Researcher: Our 66-residue minibinder is meant to cover a largely helical surface, bordered by loops and strands, on a 2,3-diphosphoglycerate-dependent phosphoglycerate mutase from Actinomycetota.

Target: MSRIVLLRHAHSTANLKNVLAGRTEGIALSSKGENQAAELVERIGKTRFDAVVVSPIQRCSQTIAPWLATYGNGIVPRVDEGFSEVDYGTWTGKSLAVLQRNKLWKIVQEHPSQMVFPQGESLMEMQSRAIASFHRVNELKGKSPRLIVSHGDVIKSIVAHVLGMHLDEFQRLVIEPASMTVIETQNGISRLISFNDQKSIISGKESKGSFALGGSTGNRA

Starting binder: MLDNLLKYLDLENKEEEKEFRELFKKEYKKSKGKSKDPNLAQPRTFFKVKKEMSKKYGREFHLVVR

Backbone model:
């Protein structure tokens, strides 16, 4: 059994300004995002990971840094380009209000499988690389979960794949900043265990009704 | 914990590190009475001090994971 925790990076200054950051360099966490990163120390807690895999985009590393410093116990995160943010091409850095008026906006919303960002990549190309990297993480040896820190669209595309959902439907999924989504794979079958979790503590023992990391149920009182 | 957190900060010299540590101690004392969980108080204080240092030096101190 393999268990993967997908963490979306915490709230950024681009999120605050409603700008499509894409792969823009120098985007920092907002004050809200810094608080979310601090709270992840408790939400993840002493959970032991066989691997911590991060997008090359700095806000992902910034999100997990406080936890690494507290409970990482010397684990070295590895960068995987397959989990990088979408290359939005010429849309990069533009406000979402402006982009909503673009003729291609309807395609992004209704027919994502046909979307190619001008001078960027297609959403199908993004999903393909994300799935390939997801499978490599699933194939790692060990009995402990694996942590992937990535972006909203990337995580949505992986969840769509797991559920057999066509990419054209993936905009129905919502992944919030600093949320954790848990996928469990057994005998080649992946199951969505938890989705877009912003509040649960995933370490230690928890009461019924709270999700604990992995396939085990929380402890009863 | 501060020692581990500082490893992720792009400090340029020992003077910046010393100032960060001094400001952290000061700010941590203030937040310790307000926070019931030391595992939240320390990272929150770290980010607060990082912001204050960035303001003082006129540059953004970045978190870097190697």
């Amino acid at each position: 059994m393999s268990r993967i925790v997908l963490l979306r990076h915490a709230h950024s200054t681009a999120n605050l300004k409603n700008v499509l950051a894409g792969r823009t360099e120098g985007i920092a966490l907002s004050s809200k995002g810094e608080n979310q990163a601090a709270e992840l120390v408790e939400r993840i807690g002493k959970t032991r990971f066989d691997a911590v895999v991060v997008s090359p985009i700095q806000r992902c590393s910034q999100t997990i840094a406080p936890w690494l410093a507290t409970y990482g116990n010397g684990i070295v995160p590895r960068v995987d380009e397959g989990f990088s943010e979408v290359d939005y091409g010429t849309w990069t850095g533009k406000s979402l209000a402006v982009l909503q008026r673009n003729k291609l906006w309807k395609i992004v919303q209704e027919h994502p499988s046909q979307m190619v960002f001008p001078q960027g990549e297609s959403l199908m190309e993004m999903q393909s690389r994300a799935i390939a990297s997801f499978h490599r993480v699933n194939e790692l040896k060990g009995k402990s979960p694996r942590l992937i820190v990535s972006h909203g669209d990337v995580i949505k595309s992986i969840v769509a794949h797991v559920l057999g959902m066509h990419l054209d439907e993936f905009q129905r999924l919502v992944i919030e900043p600093a949320s954790m989504t848990v996928i469990e794979t057994q005998n080649g079958i992946s199951r969505l265990i938890s989705f877009n979790d912003q509040k649960s503590i995933i370490s230690g023992k928890e009461s019924k009704g709270s999700f604990a990391l992995g396939g085990s149920t929380g402890n009863r009182a | 914990m501060l020692d581990n957190l500082l490893k992720y900060l792009d400090l340029e010299n020992k003077e910046e590190e010393k100032e960060f540590r001094e400001l952290f101690k000061k700010e941590y004392k203030k937040s310790k009475g307000k926070s019931k969980d030391p595992n939240l108080a320390q990272p929150r204080t770290f980010f607060k001090v990082k912001k204050e240092m960035s303001k003082k030096y006129g540059r953004e101190f970045h978190l870097v994971v190697r």

Modeller: Every structure and outcome here is a computed view of the interface, with no laboratory measurement behind it. Each design alters the template, our best binder so far.

Researcher: Does changing methionine 1 to proline, leucine 5 to arginine, aspartate 37 to asparagine and valine 64 to isoleucine cost us binding?

Modeller: Yes, predicted binding drops. Neither this design nor the start docks convincingly, so contacts cannot explain why.

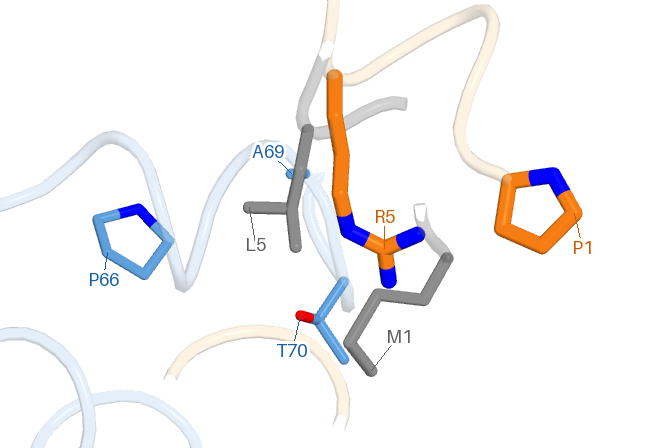
Leucine 5 to arginine and methionine 1 to proline near target Pro66, Ala69 and Thr70, with old side chains gray, new ones orange and target residues blue. The close-ups each come from a single predicted structure, whose polar contacts are dashed; the text counts only contacts that most of the models share.

Researcher: Is asparagine 4 to arginine with proline 43 to isoleucine an upgrade or a downgrade?

Modeller: A large predicted upgrade, and our new template. A credible pose appears: binder Arg4 hydrogen-bonds to the backbone of target Ala69, while binder Ile43 nestles against target Ala38, Val41 and Pro66. Isoleucine suits that nonpolar patch, and removing proline may steady the binder's third helix, though either substitution could be responsible.

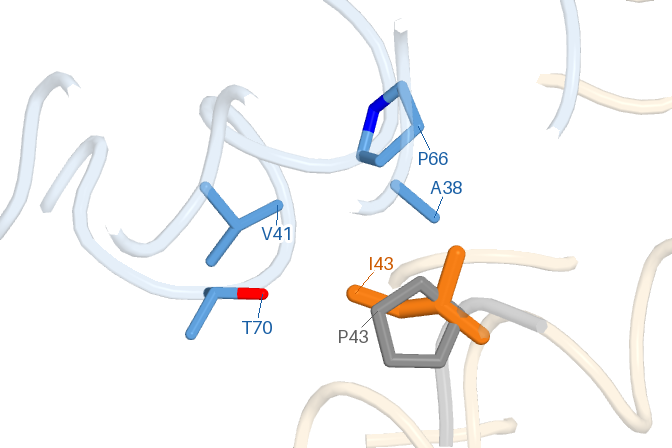
Proline 43 to isoleucine, with target Ala38, Val41, Pro66 and Thr70.

Researcher: Does leucine 40 to methionine with phenylalanine 47 to leucine favour binding?

Modeller: The prediction disfavours it. Binder residue 40 moves from target Ala38 to Val41 and Glu42. Binder Leu47 keeps target Glu34 but loses Pro66, perhaps lacking the ring's reach. Binder Arg44 also loses its bonds to target Asn35 and Glu39.

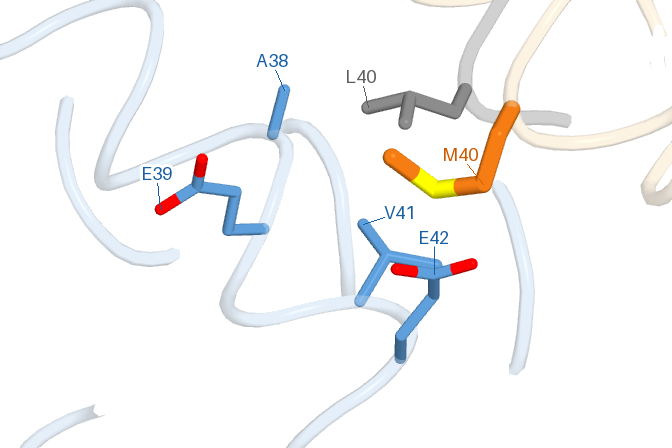
Leucine 40 to methionine, with target Ala38, Glu39, Val41 and Glu42.

Researcher: Is binding tighter or looser with phenylalanine 47 to lysine and lysine 50 to tyrosine?

Modeller: Far looser in the prediction, with no reliable pose. The binder gives up both a ring against target Glu34 and Pro66 and a salt bridge from Lys50 to that glutamate.

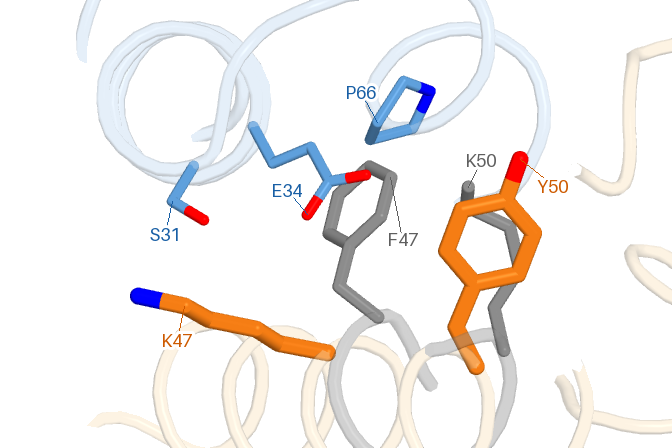
Phenylalanine 47 to lysine and lysine 50 to tyrosine, overlaid on the template's pose, with target Ser31, Glu34 and Pro66.

Researcher: Do lysine 51 to arginine and arginine 66 to alanine cost anything?

Modeller: No, predicted binding gains, and this becomes the template. Binder Lys51 only grazed target Ser31, whereas arginine forms a salt bridge with target Glu34. Binder residue 66 remains marginal. The pose shifts, bringing binder Leu5 onto target Ala65 and binder Phe47 onto target Gln62.

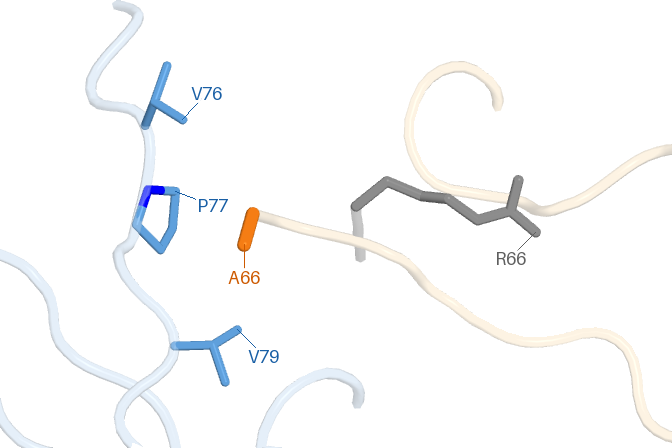
Arginine 66 to alanine, with target Val76, Pro77 and Val79.

Researcher: Upgrade or downgrade: leucine 40 to histidine, arginine 51 to glutamate, leucine 63 to phenylalanine and valine 65 to leucine?

Modeller: A predicted downgrade. Binder His40, Phe63 and Leu65 all add contacts, but binder Glu51 loses the bridge to target Glu34. Putting acid near acid plausibly outweighs those additions.

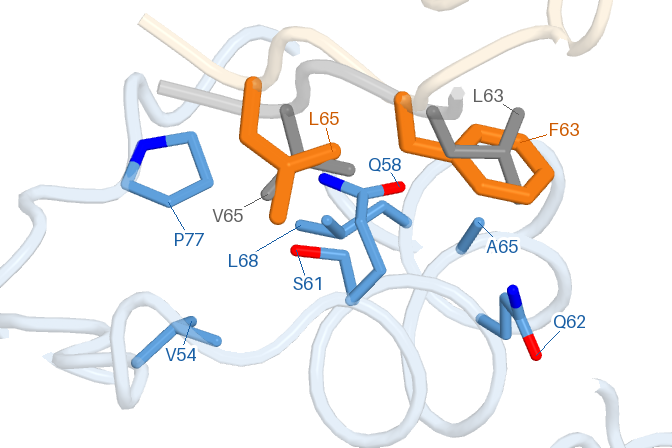
Valine 65 to leucine and leucine 63 to phenylalanine, with target Val54, Ser61, Gln62, Ala65 and Leu68.

Researcher: How do phenylalanine 47 to threonine and histidine 62 to methionine affect binding?

Modeller: They strongly disfavour it in the model. Binder Phe47 spanned target Leu29, Glu34 and Gln62; little threonine reaches only Glu34. Binder Met62 cannot replace histidine's hydrogen bond to target Glu25. The pose moves, and binder Leu63 loses its backbone bond to target Gln58.

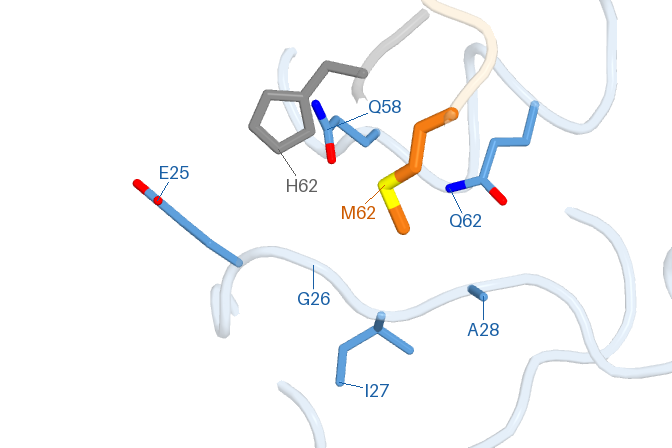
Histidine 62 to methionine, with target Glu25, Gly26, Ala28 and Gln58.

Researcher: Tighter or looser with aspartate 10 to asparagine and histidine 62 to tyrosine?

Modeller: Neither; predicted affinity roughly matches the template, which stays. Binder residue 10 makes no lasting contact either way. Binder Tyr62 still rests on target Gln58 without bonding to Glu25, suggesting that bond is dispensable.

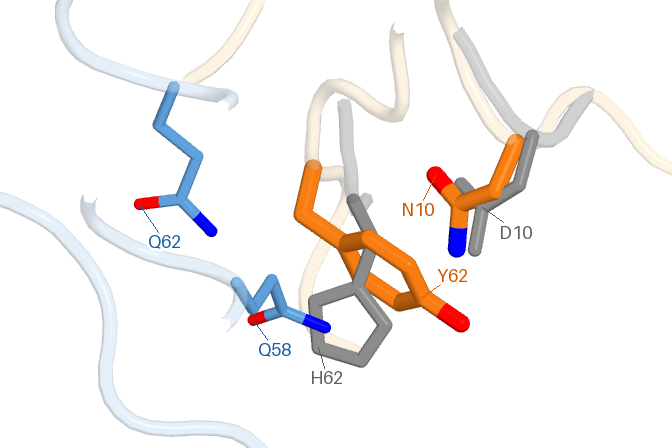
Histidine 62 to tyrosine and aspartate 10 to asparagine, the old binder overlaid on the new pose, with target Gln58 and Gln62.

Researcher: Is there a cost to isoleucine 43 to leucine, arginine 44 to alanine, leucine 63 to phenylalanine and alanine 66 to leucine?

Modeller: Yes, a heavy predicted loss, with no dependable pose. Binder Ile43's fit against target Ala38 and Pro66 and binder Arg44's hydrogen bond to target Asn35 are both at stake, but no single cause is identifiable.

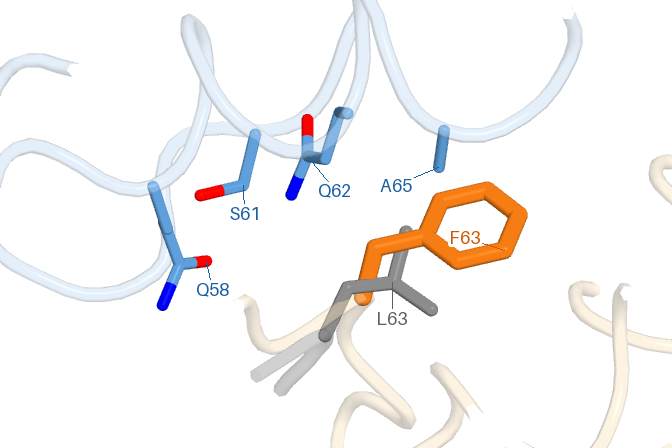
Leucine 63 to phenylalanine, with target Gln58, Ser61, Gln62 and Ala65.

Researcher: Is arginine 44 to glutamate with leucine 63 to alanine an upgrade?

Modeller: A large predicted downgrade, with a shifted pose. Binder Glu44 lets go of target Asn35, possibly repelled by nearby target Glu34 and Glu39. Binder Ala63 still touches target Ser61 and Gln62, but its backbone bond to Gln58 disappears.

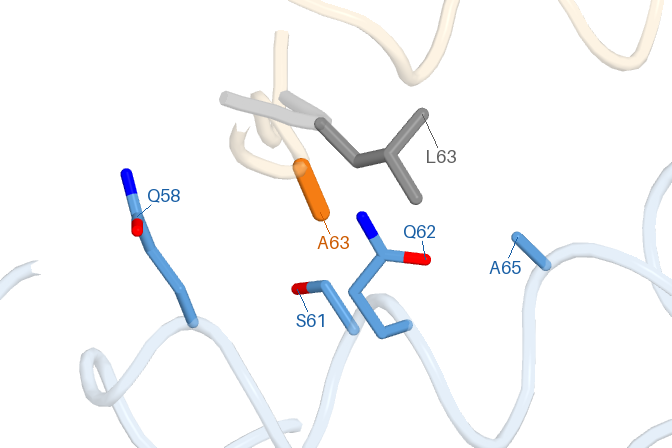
Leucine 63 to alanine, with target Gln58, Ser61, Gln62 and Ala65.

Researcher: Is binding favoured by arginine 44 to isoleucine and glutamate 60 to aspartate?

Modeller: It is strongly disfavoured in the prediction, and docking becomes uncertain. Isoleucine cannot make binder Arg44's hydrogen bond to target Asn35, and aspartate is shorter than binder Glu60, which lay against target Gly26. Which matters is unresolved.

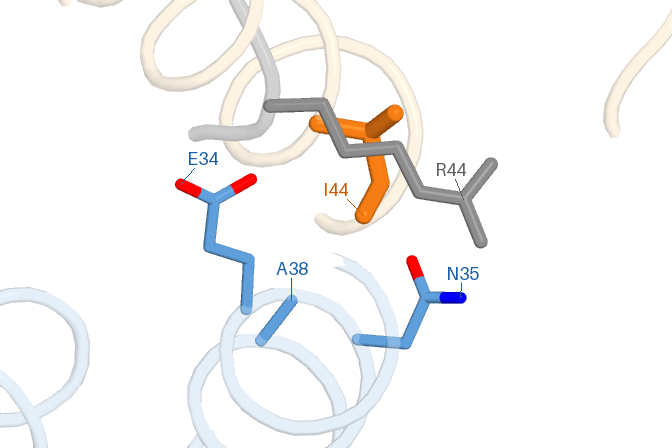
Arginine 44 to isoleucine, with target Glu34, Asn35 and Ala38.

Researcher: Do isoleucine 43 to phenylalanine and alanine 66 to valine tighten or loosen binding?

Modeller: They loosen predicted binding. Binder Phe43 adds target Val41, and binder Val66 settles against target Pro77 and Val79. However, binder Phe47 loses target Gln62 and binder His62 loses target Glu25, so the extra bulk may disturb the overall fit.

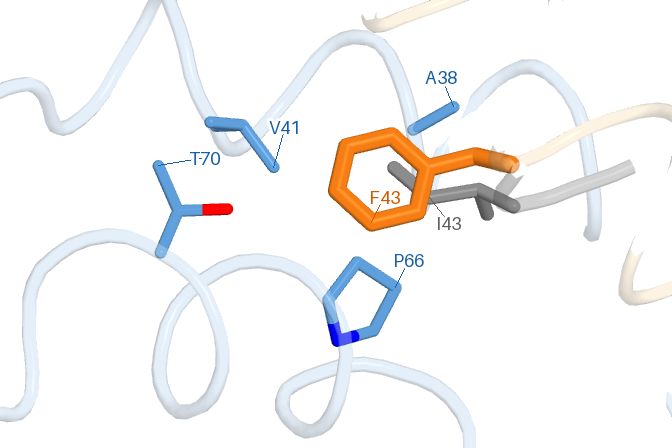
Isoleucine 43 to phenylalanine, with target Ala38, Val41, Pro66 and Thr70.

Researcher: Do we pay for leucine 5 to phenylalanine and glutamate 60 to valine?

Modeller: Yes, predicted binding falls sharply. Binder Phe5 trades target Ala65 for Pro66, and binder Val60 leaves target Gly26. The pose shifts, detaching binder His62 from target Glu25 and Gln58.

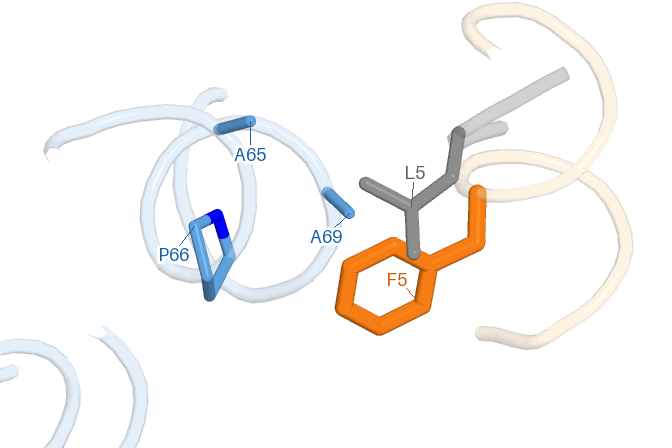
Leucine 5 to phenylalanine, with target Ala65, Pro66 and Ala69.

Researcher: Upgrade or downgrade for leucine 5 to alanine with glutamate 60 to serine?

Modeller: A large predicted downgrade. Binder Leu5 covered target Ala65 and Ala69, whereas alanine merely brushes Ala69, and binder Ser60 has no stable partner. Those small target residues probably need a longer side chain reaching toward them.

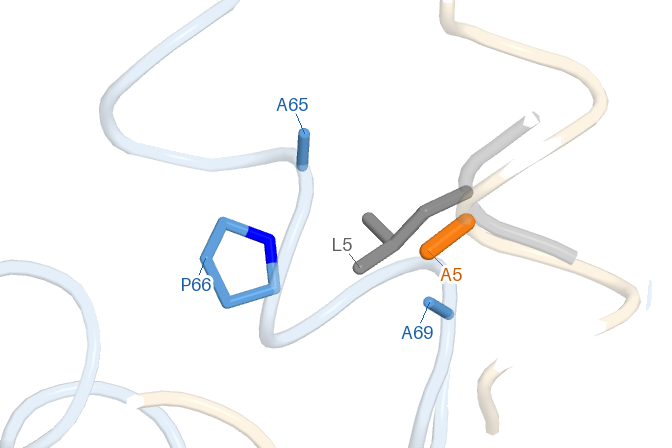
Leucine 5 to alanine, with target Ala65, Pro66 and Ala69.

Researcher: Do arginine 44 to leucine and valine 65 to isoleucine favour binding?

Modeller: They do in the prediction, giving a new template. Binder Leu44 replaces the hydrogen bond with packing against target Glu34 and Asn35. Since the Ile44 design fared badly, shape may matter here, although the accompanying substitutions differ. Binder Ile65 keeps target Ser61, Leu68 and Pro77, and its extra carbon reaches Val54.

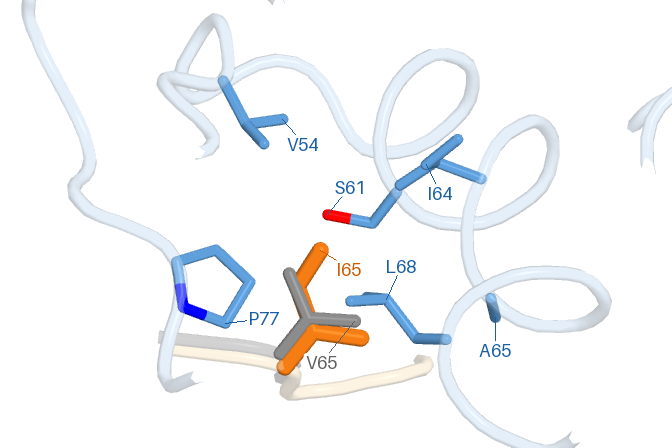
Valine 65 to isoleucine, with target Val54, Ser61, Leu68 and Pro77.

Researcher: Tighter or looser with lysine 25 to glutamate, proline 38 to lysine, leucine 40 to lysine and glutamate 60 to serine?

Modeller: Tighter, as modelled, so all four carry forward. Binder Leu40 hardly met target Ala38, while lysine forms a salt bridge with target Glu39, a plausible source of the gain. Binder residues 25 and 38 make no persistent contact. Binder Ser60 only skims target Gly26 yet is tolerated, which points toward Ala5 as the earlier problem.

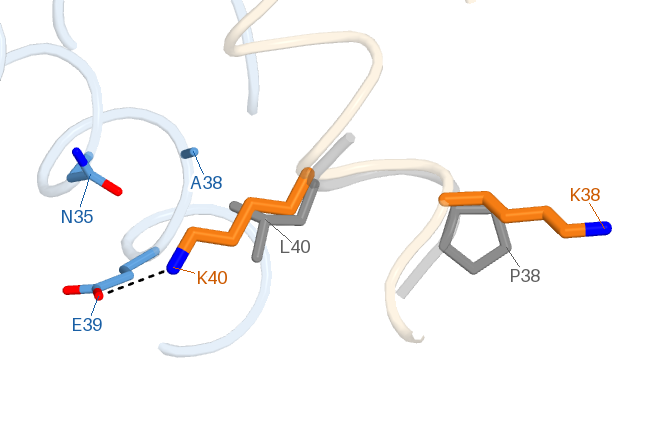
Leucine 40 to lysine and proline 38 to lysine, with target Asn35, Ala38 and Glu39.

Researcher: Which design is best overall?

Modeller: That last one, with a confidently modelled interface and far better predicted binding than the start.

Final binder: MLDRLLKYLDLENKEEEKEFRELFEKEYKKSKGKSKDKNKAQILTFFKVKREMSKKYGRSFHLVIA

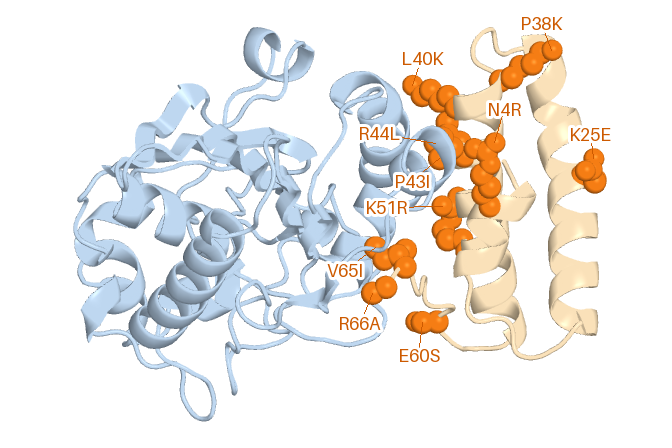
The final complex, target pale blue and binder pale orange, with side chains that differ from the start as orange spheres.

Researcher: What does this target want from a binder?

Modeller: The predictions favour a nonpolar core flanked by positive charges, although substitutions came in groups, so individual roles are inferred. On the binder's third helix, Ile43 covers target Ala38 and Pro66, Leu44 meets Glu34 and Asn35, and aromatic Phe47 spans Leu29, Glu34, Ala37, Gln62 and Pro66. Binder Lys40 and Arg51 pair with target Glu39 and Glu34.

On the first helix, binder Arg4 bonds to target Ala69's backbone, Leu5 covers Ala65 and Ala69, and Tyr8 meets Leu68. In the binder's tail, a ring at 62 and Leu63's backbone engage target Gln58, while Ile65 fills the nonpolar patch around target Val54, Leu68 and Pro77.

On the binder, the predictions argue against acids at 44 or 51, replacing Phe47, shrinking Leu5 or Leu63, and bulky rings at 5 or 43. Extra local contacts seem to help only when the rest of the interface stays seated.